# A minibinder against a Paracoccaceae antibiotic biosynthesis monooxygenase

An arginine flanked by two glycines marks this site on the target, an antibiotic biosynthesis monooxygenase from Paracoccaceae. It sits where a helix opens into a long loop, which leads through a pair of prolines to a strand. All structures and binding outcomes here are predictions from modelled complexes, not measurements.

Target sequence: MPYVISHFFPAGTAAQYEAAMRAMNGALGRIPEGQIAHVAGPVPGGFQVIAIQESKDSWDRFMTEVFAPLMGRGIKGGFTAPPTELAFEATHFYR

Starting binder, 63 residues: NYSEIYEEIKRAIKSEDDPEARETLKKFLEGFEEYAAENPESIDPANVRMNLETLLRYLRRRR

In silico complex, binder last:
């Protein structure tokens, strides 16, 4: 089942998102393993990021093996407030 | 700022009962220590604290 993660970053900006993406790309050199899609853009009040993963397990591996060690280092110019999250297993997925 | 964040991360590790969650927090601490050793003047305490909170929220939901 595809797994969808929606992160809303209050007061977040495109520049903060781009800083995080540069750090991620510098660490991985490619799209995170198990990611089907990744979209992001400004919204009222902040910045929205949505990822679609192949499974919840692939998201859990990303969080524990990539996010945790990378984010302990910190992101210069990155987001400064934690996102609100909505996450769910997709029962319908159309391309 | 470094000392406060370091103690916050260590406290989170000590407070975590789940071995997998503790190991994940240890990886976070290793990342922080590695960066601080290379770039002590460049630590962004607000971003590191935000990232720690994000990780802690994830670990609580995962259970």

Binder helix 2 lies along the target from T64 to that arginine, R73. Binder helix 3 meets the target helix, the loop through P82 and the strand at E85. Each variant is made from the reference, the best design so far, and compared with it. Replacements are always in the binder.

## Helix 2 and the start of helix 3

The first variant is T24A+F28M+Y35W+R62A. Binder T24 rests on target T64, F28 on target A68, M71 and G72, and Y35 on target R73, while R62 grazes target D60 and T64. When these replacements enter the reference, predicted binding is greatly weakened. A24 and W35 keep their partners, but M28 loses target M71 and A62 has no lasting contact. Losing the ring at 28 may matter, although no replacement is isolated.

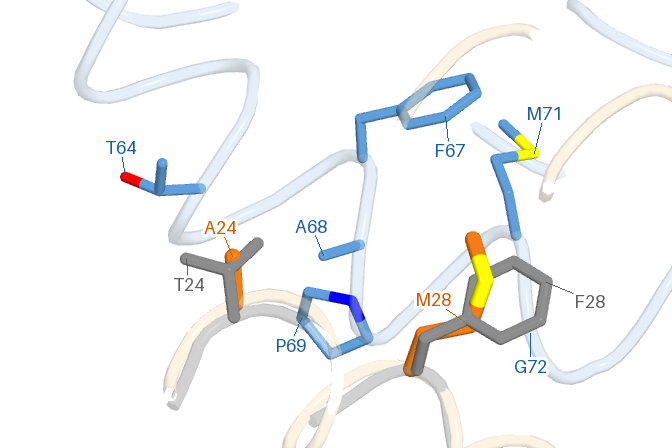
F28M and T24A near target T64, A68, M71 and G72, with old side chains gray, new ones orange and target residues blue. Dashes in these pictures mark polar contacts in a single prediction; the text follows the consensus of the predictions, so the two can differ.

In S42K+N47Y, binder S42 starts without a lasting contact, whereas N47 lies against target G74 and I75 and hydrogen-bonds to the backbone of I75 and F79. Assuming the binder acquires both replacements, the complex is expected to be less stable. K42 stays free, and Y47 bonds to the target backbone at G78 instead. Tyrosine is probably too long to stand in for the small amide.

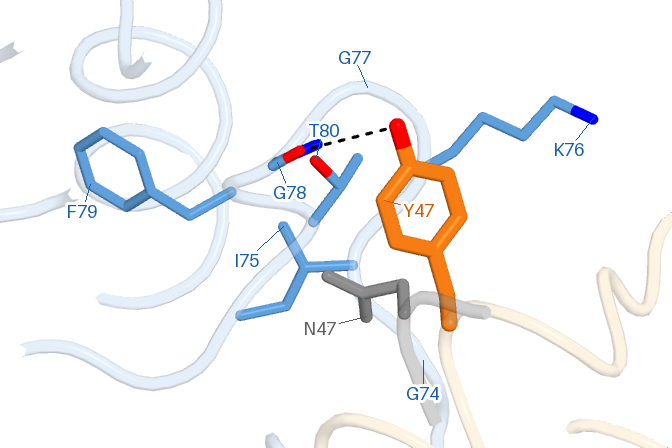
N47Y beside the target loop from G74 to T80.

F28V+N47D changes both the ring over target A68, M71 and G72 and the amide bridging target I75 and F79. This variant gives a large loss in predicted affinity. V28 falls short of target G72, D47 keeps the bond to target I75 but not F79, and binder N51 loses its bond to the backbone of target M71. Aspartate's side chain cannot donate hydrogen bonds as asparagine's does, which may explain part of the loss.

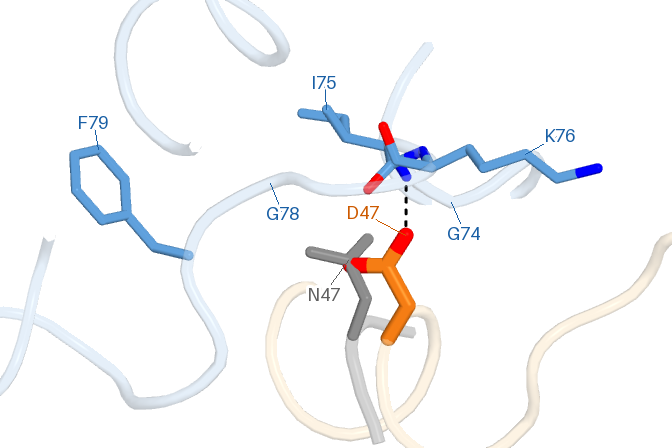
N47D with target G74, I75 and F79.

F28V+E34Q+N47Q+L55F revisits those two positions and adds binder E34, which has no regular partner, and L55, which sits on target F67 and A68. Modelled binding under these replacements is severely impaired. The binder's placement is too uncertain for contacts to explain why.

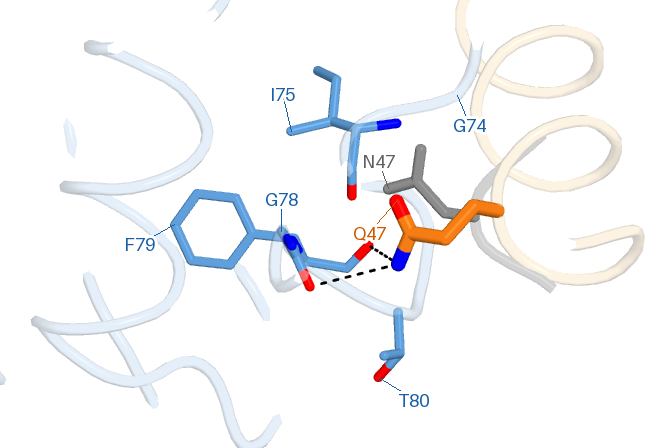
N47Q with target G74, I75, G78 and F79.

F28M+R57K replaces the same ring, along with an arginine that leans on target P82. For this pair, predicted binding is lower. M28 touches target M71 and G72 but misses A68, K57 leaves the interface, and binder F32 loses its backbone bond to target G72. Flexible methionine again seems to cover less of this patch than a flat ring.

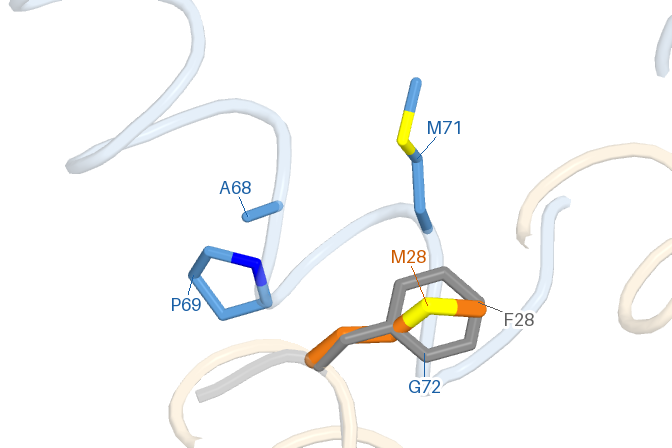
F28M against target A68, P69, M71 and G72.

## Helix 3 and the nonpolar centre

In T54M+Y58H, the old threonine touches target F67, and the tyrosine lies on target D60 and M63, hydrogen-bonding to D60. With these replacements, the modelled association seems to improve, and the variant becomes the reference. M54 spans target F67 and P83, while H58 keeps the tyrosine's contacts. Binder M50 gains target F9, and binder R62 forms a salt bridge with target D60. A longer nonpolar chain at 54 plausibly fills the space better, but either replacement could be responsible.

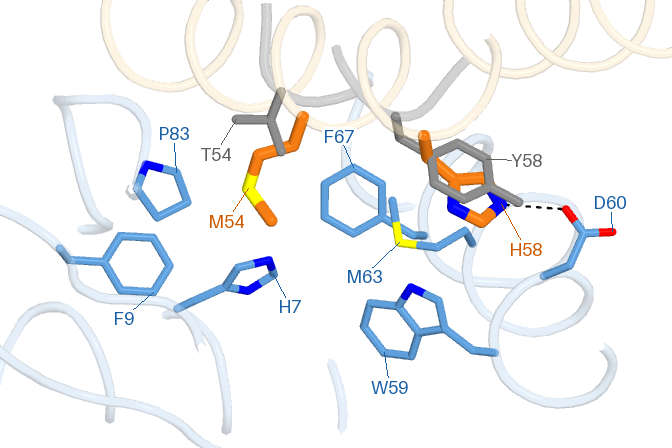
Y58H and T54M among target D60, M63, F67 and P83.

K27F+N51F replaces a lysine that skims target A68 and P69, and an asparagine that touches target F67 and M71 and bonds to the M71 backbone. When both enter the new reference, predicted binding is much weaker. F27 meets target P69 and F51 extends to target G74 and I75, but the hydrogen bond is gone. The added packing probably fails to pay for covering a backbone group that has lost its partner.

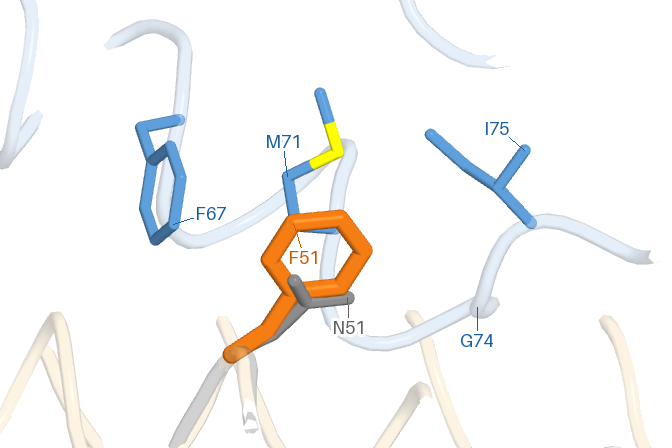
N51F with target F67, M71, G74 and I75.

M50K+M54Y+L55F+R62L runs along helix 3. Binder M50 nestles against target F9 and F79 to P82, M54 against target F67 and P83, and L55 against target A68, while R62 pairs with target D60. If the binder acquires all four, the complex is expected to be far less stable. K50 trades its packing for a backbone bond at target T80, and L62 cannot form the salt bridge. Y54 bonds to target E85 and F55 spreads over the target helix, while binder N47 loses its bond to target I75. A charge in methionine's nonpolar seat is a likely cost, perhaps alongside crowding by the rings.

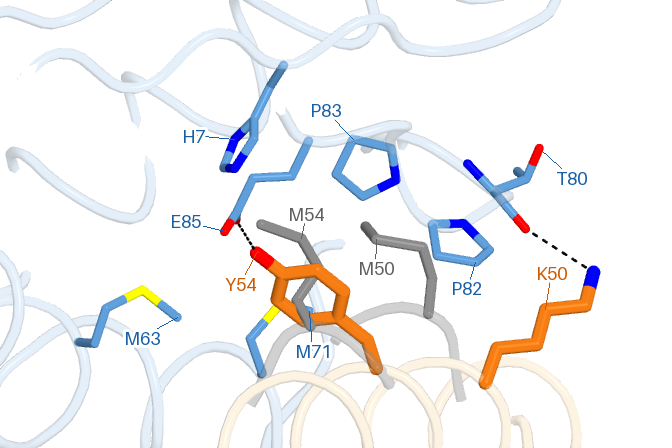
M54Y and M50K near target M63, T80, P82, P83 and E85.

In F28W+F32N+S42D+L55V, binder F28 and L55 start on the target helix, F32 bonds backbone to backbone with target G72, and S42 brushes target K76. The variant shows a large drop in predicted affinity. W28 bonds to the target backbone at G72 and N32 at P69, V55 touches target F67 and A68, and D42 stays marginal. W28 gives up target M71, but the contacts otherwise say little about the drop.

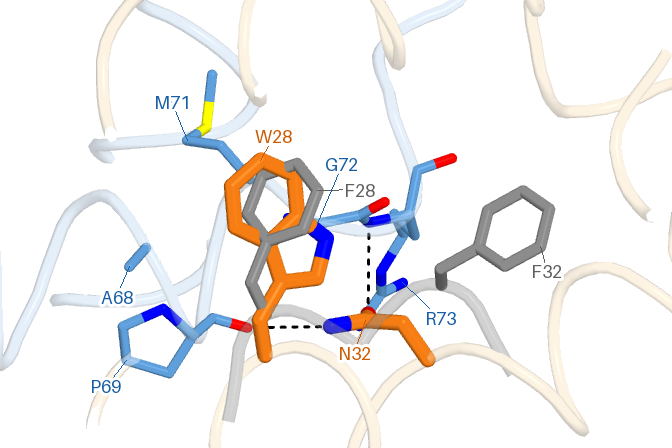
F28W and F32N over target A68, P69, M71 and G72.

N47S+M54I shortens the side chains that bridge target I75 to F79 and target F67 to P83. Computed binding under this pair is impaired. I54 keeps methionine's partners, whereas S47 holds the bond to target I75 but not F79. Serine appears too short to span the loop.

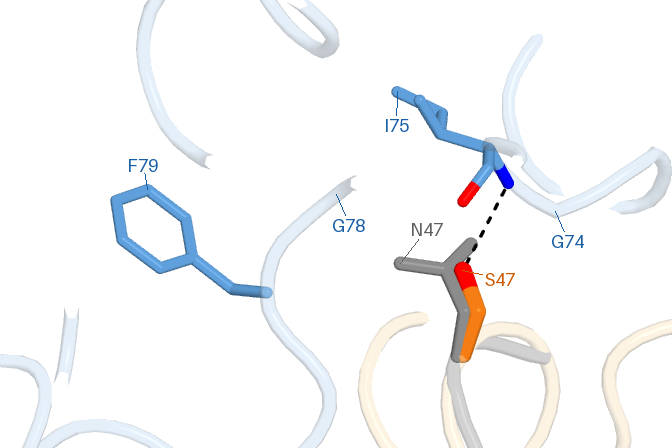
N47S beside target G74, I75, G78 and F79.

N47S+H58Y combines the same change at the loop with a return to tyrosine where histidine meets target D60 and M63. For this variant, predicted binding is lower. S47 again misses target F79. Y58 keeps the bond to target D60 and adds T64, but binder R62 loses its salt bridge and binder M50 loses target F9. The shared serine is a likely cause, though tyrosine may contribute.

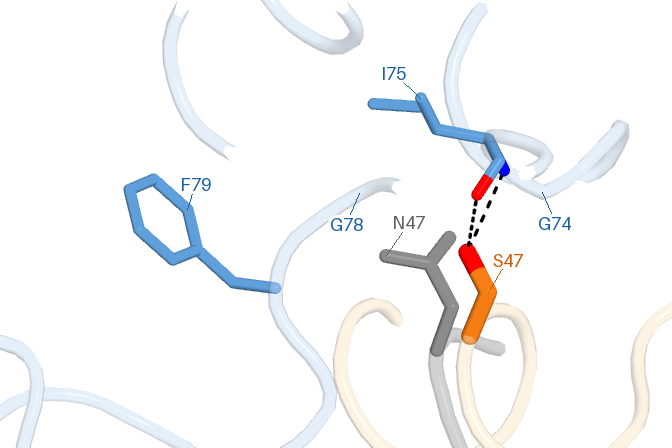
N47S facing target I75 and F79.

V48I+R61E alters a valine at the fringe of target G72 to G74 and an arginine salt-bridged to target E85. With both, the modelled association seems to hold, and the reference stays. I48 settles on target R73 and G74, while E61 puts a like charge near target E85. Either the salt bridge is worth little or the new packing offsets its loss.

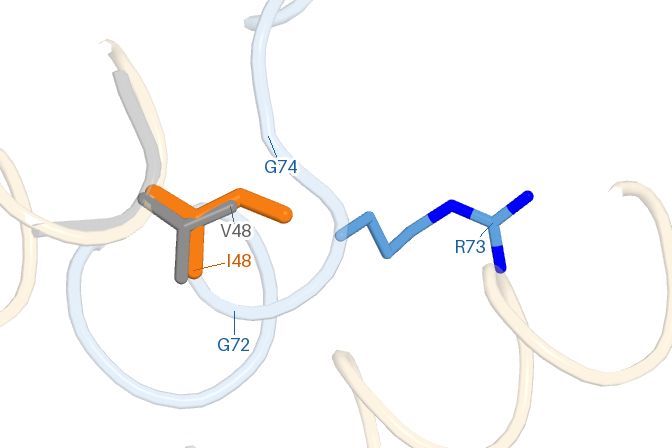
V48I next to target G72, R73 and G74.

F28N+F32S+L55F+R57K changes three binder residues that together meet target A68, M71 and G72, plus R57, which in this reference bonds to the backbone of target P83. When they are introduced, predicted binding is sharply weakened. In a shifted pose, N28 bonds to the backbone of target T64, S32 touches target G72, F55 spreads from target M63 to M71, and K57 only grazes target E85. Binder H58 loses its bond to target D60. Removing the rings from helix 2 while enlarging position 55 may unseat the binder.

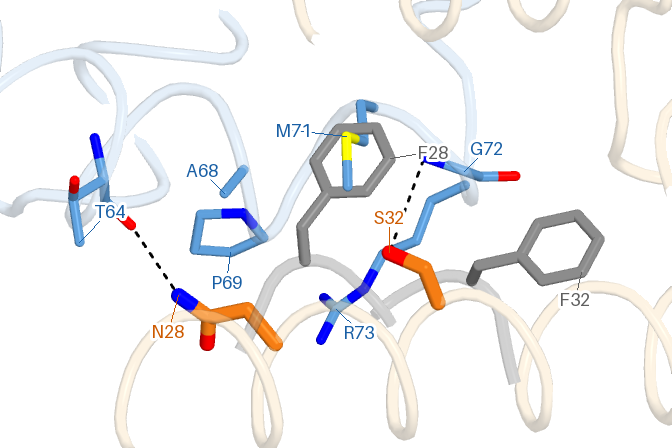
F28N and F32S near target T64, A68, P69 and G72, with the old binder laid onto the new pose.

## The rim around target R73

In G31K+E53T, the glycine lies just within reach of target P69, G72 and R73, and the glutamate rests on target P82. Assuming the binder acquires both, the complex is predicted to be more stable, and this variant becomes the reference. K31 lies across target P69, L70, G72 and R73, and T53 keeps target P82. Binder F32 swaps its backbone bond to target G72 for packing. Lysine's long hydrocarbon stem probably covers surface that glycine leaves open, though T53 may also help.

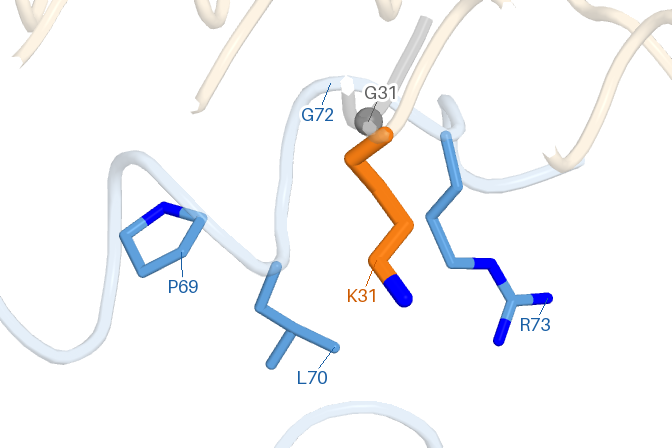
G31K with target P69, L70, G72 and R73.

N47S+V48S replaces the asparagine bonded to target I75 and F79 and the valine that skirts target G72 to G74. The variant brings a large loss in predicted affinity. S48 gains a bond to the backbone of target G72, but S47 lacks the bond to target F79, and binder K31 slips off target G72 and R73. The earlier N47S variants make position 47 the likelier cause.

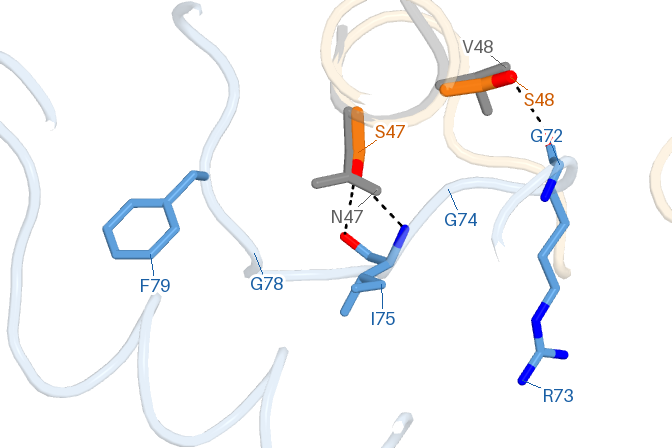
N47S and V48S along target G72 to I75, G78 and F79.

I5Q+S15E+Y35V+V48S changes two helix 1 residues away from the interface, the tyrosine on target R73, and the same lightly engaged valine. Predicted binding under these replacements is improved, and all four are carried forward. S48 again bonds to target G72, now with binder N47 intact, and V35 still touches target R73. The binder loop adds hydrogen bonds from S42 to target R73 and from the E41 backbone to target K76. Smaller side chains at 35 and 48 may let the two loops approach, but no single replacement can be credited.

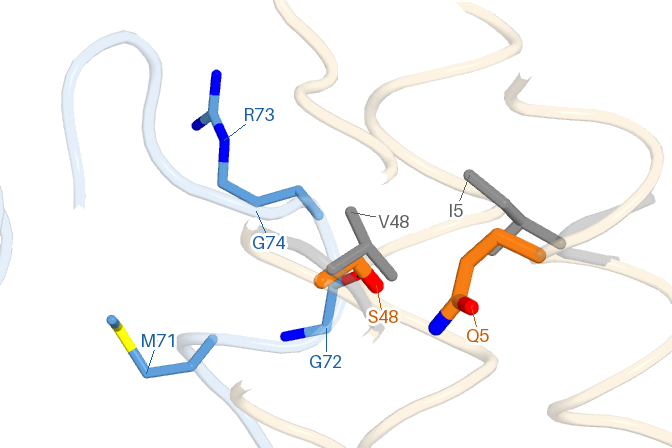
V48S and I5Q, shown with target M71, G72, R73 and G74.

K31R+F32H replaces the lysine lying on target P69, L70 and R73 and the phenylalanine on target G72. For this pair, computed binding is lower. H32 adds a bond to the backbone of target G72, and R31 keeps lysine's partners but brings its charge close to target R73. Repulsion is a plausible cause, as is the more polar ring at 32.

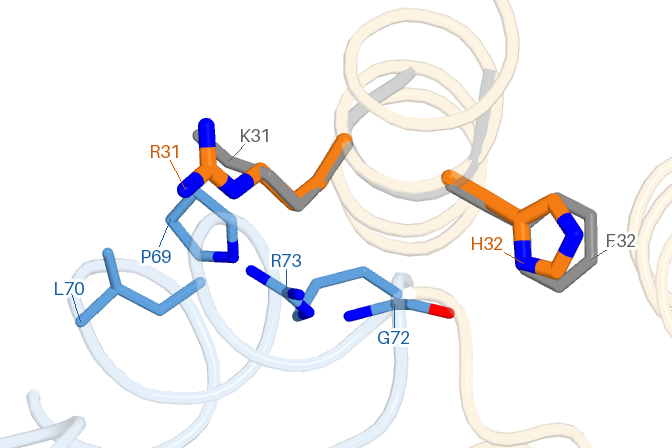
K31R and F32H with target P69, L70, G72 and R73.

## The whole interface

The best design carries I5Q+S15E+G31K+Y35V+V48S+E53T+T54M+Y58H. Its interface is modelled with confidence, and its predicted binding is far better than that of the starting binder.

Final sequence: NYSEQYEEIKRAIKEEDDPEARETLKKFLEKFEEVAAENPESIDPANSRMNLTMLLRHLRRRR

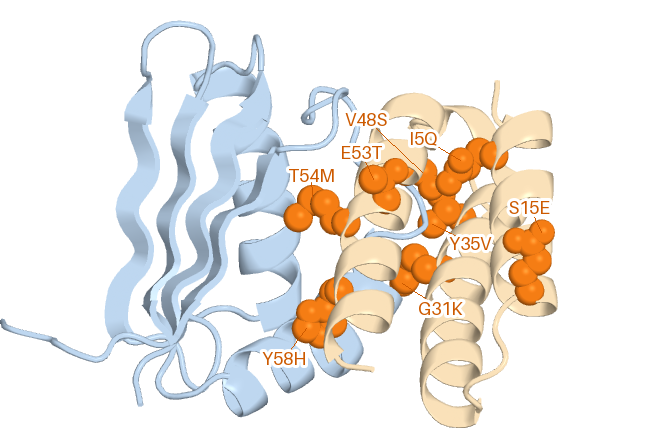
The final complex, with the target pale blue, the binder pale orange and side chains that differ from the start as orange spheres.

The predictions favor compact polar side chains that bond to the target's backbone: binder N47 to target I75 and F79, N51 to target M71 and, alongside N47, S48 to target G72. Around these they favor nonpolar packing, with binder F28 over target A68, M71 and G72, F32 on target G72, L55 on target A68, M50 against target F9 and F79 to P82, and M54 between target F67 and P83.

At the edges, the favored combinations place binder K31, V35 and S42 around target R73, and binder H58 and R62 at target D60. The salt bridge from binder R61 to target E85 appears more negotiable.

The predictions argue against replacing binder F28 or N47, putting a charge at 50, a ring at 51 or 55, or a polar side chain at 32, and bringing an arginine at 31 close to target R73. Each of these lessons is inferred from combined replacements. Overall, extra contacts do not appear to make up for losing the asparagines' hydrogen bonds to the target backbone.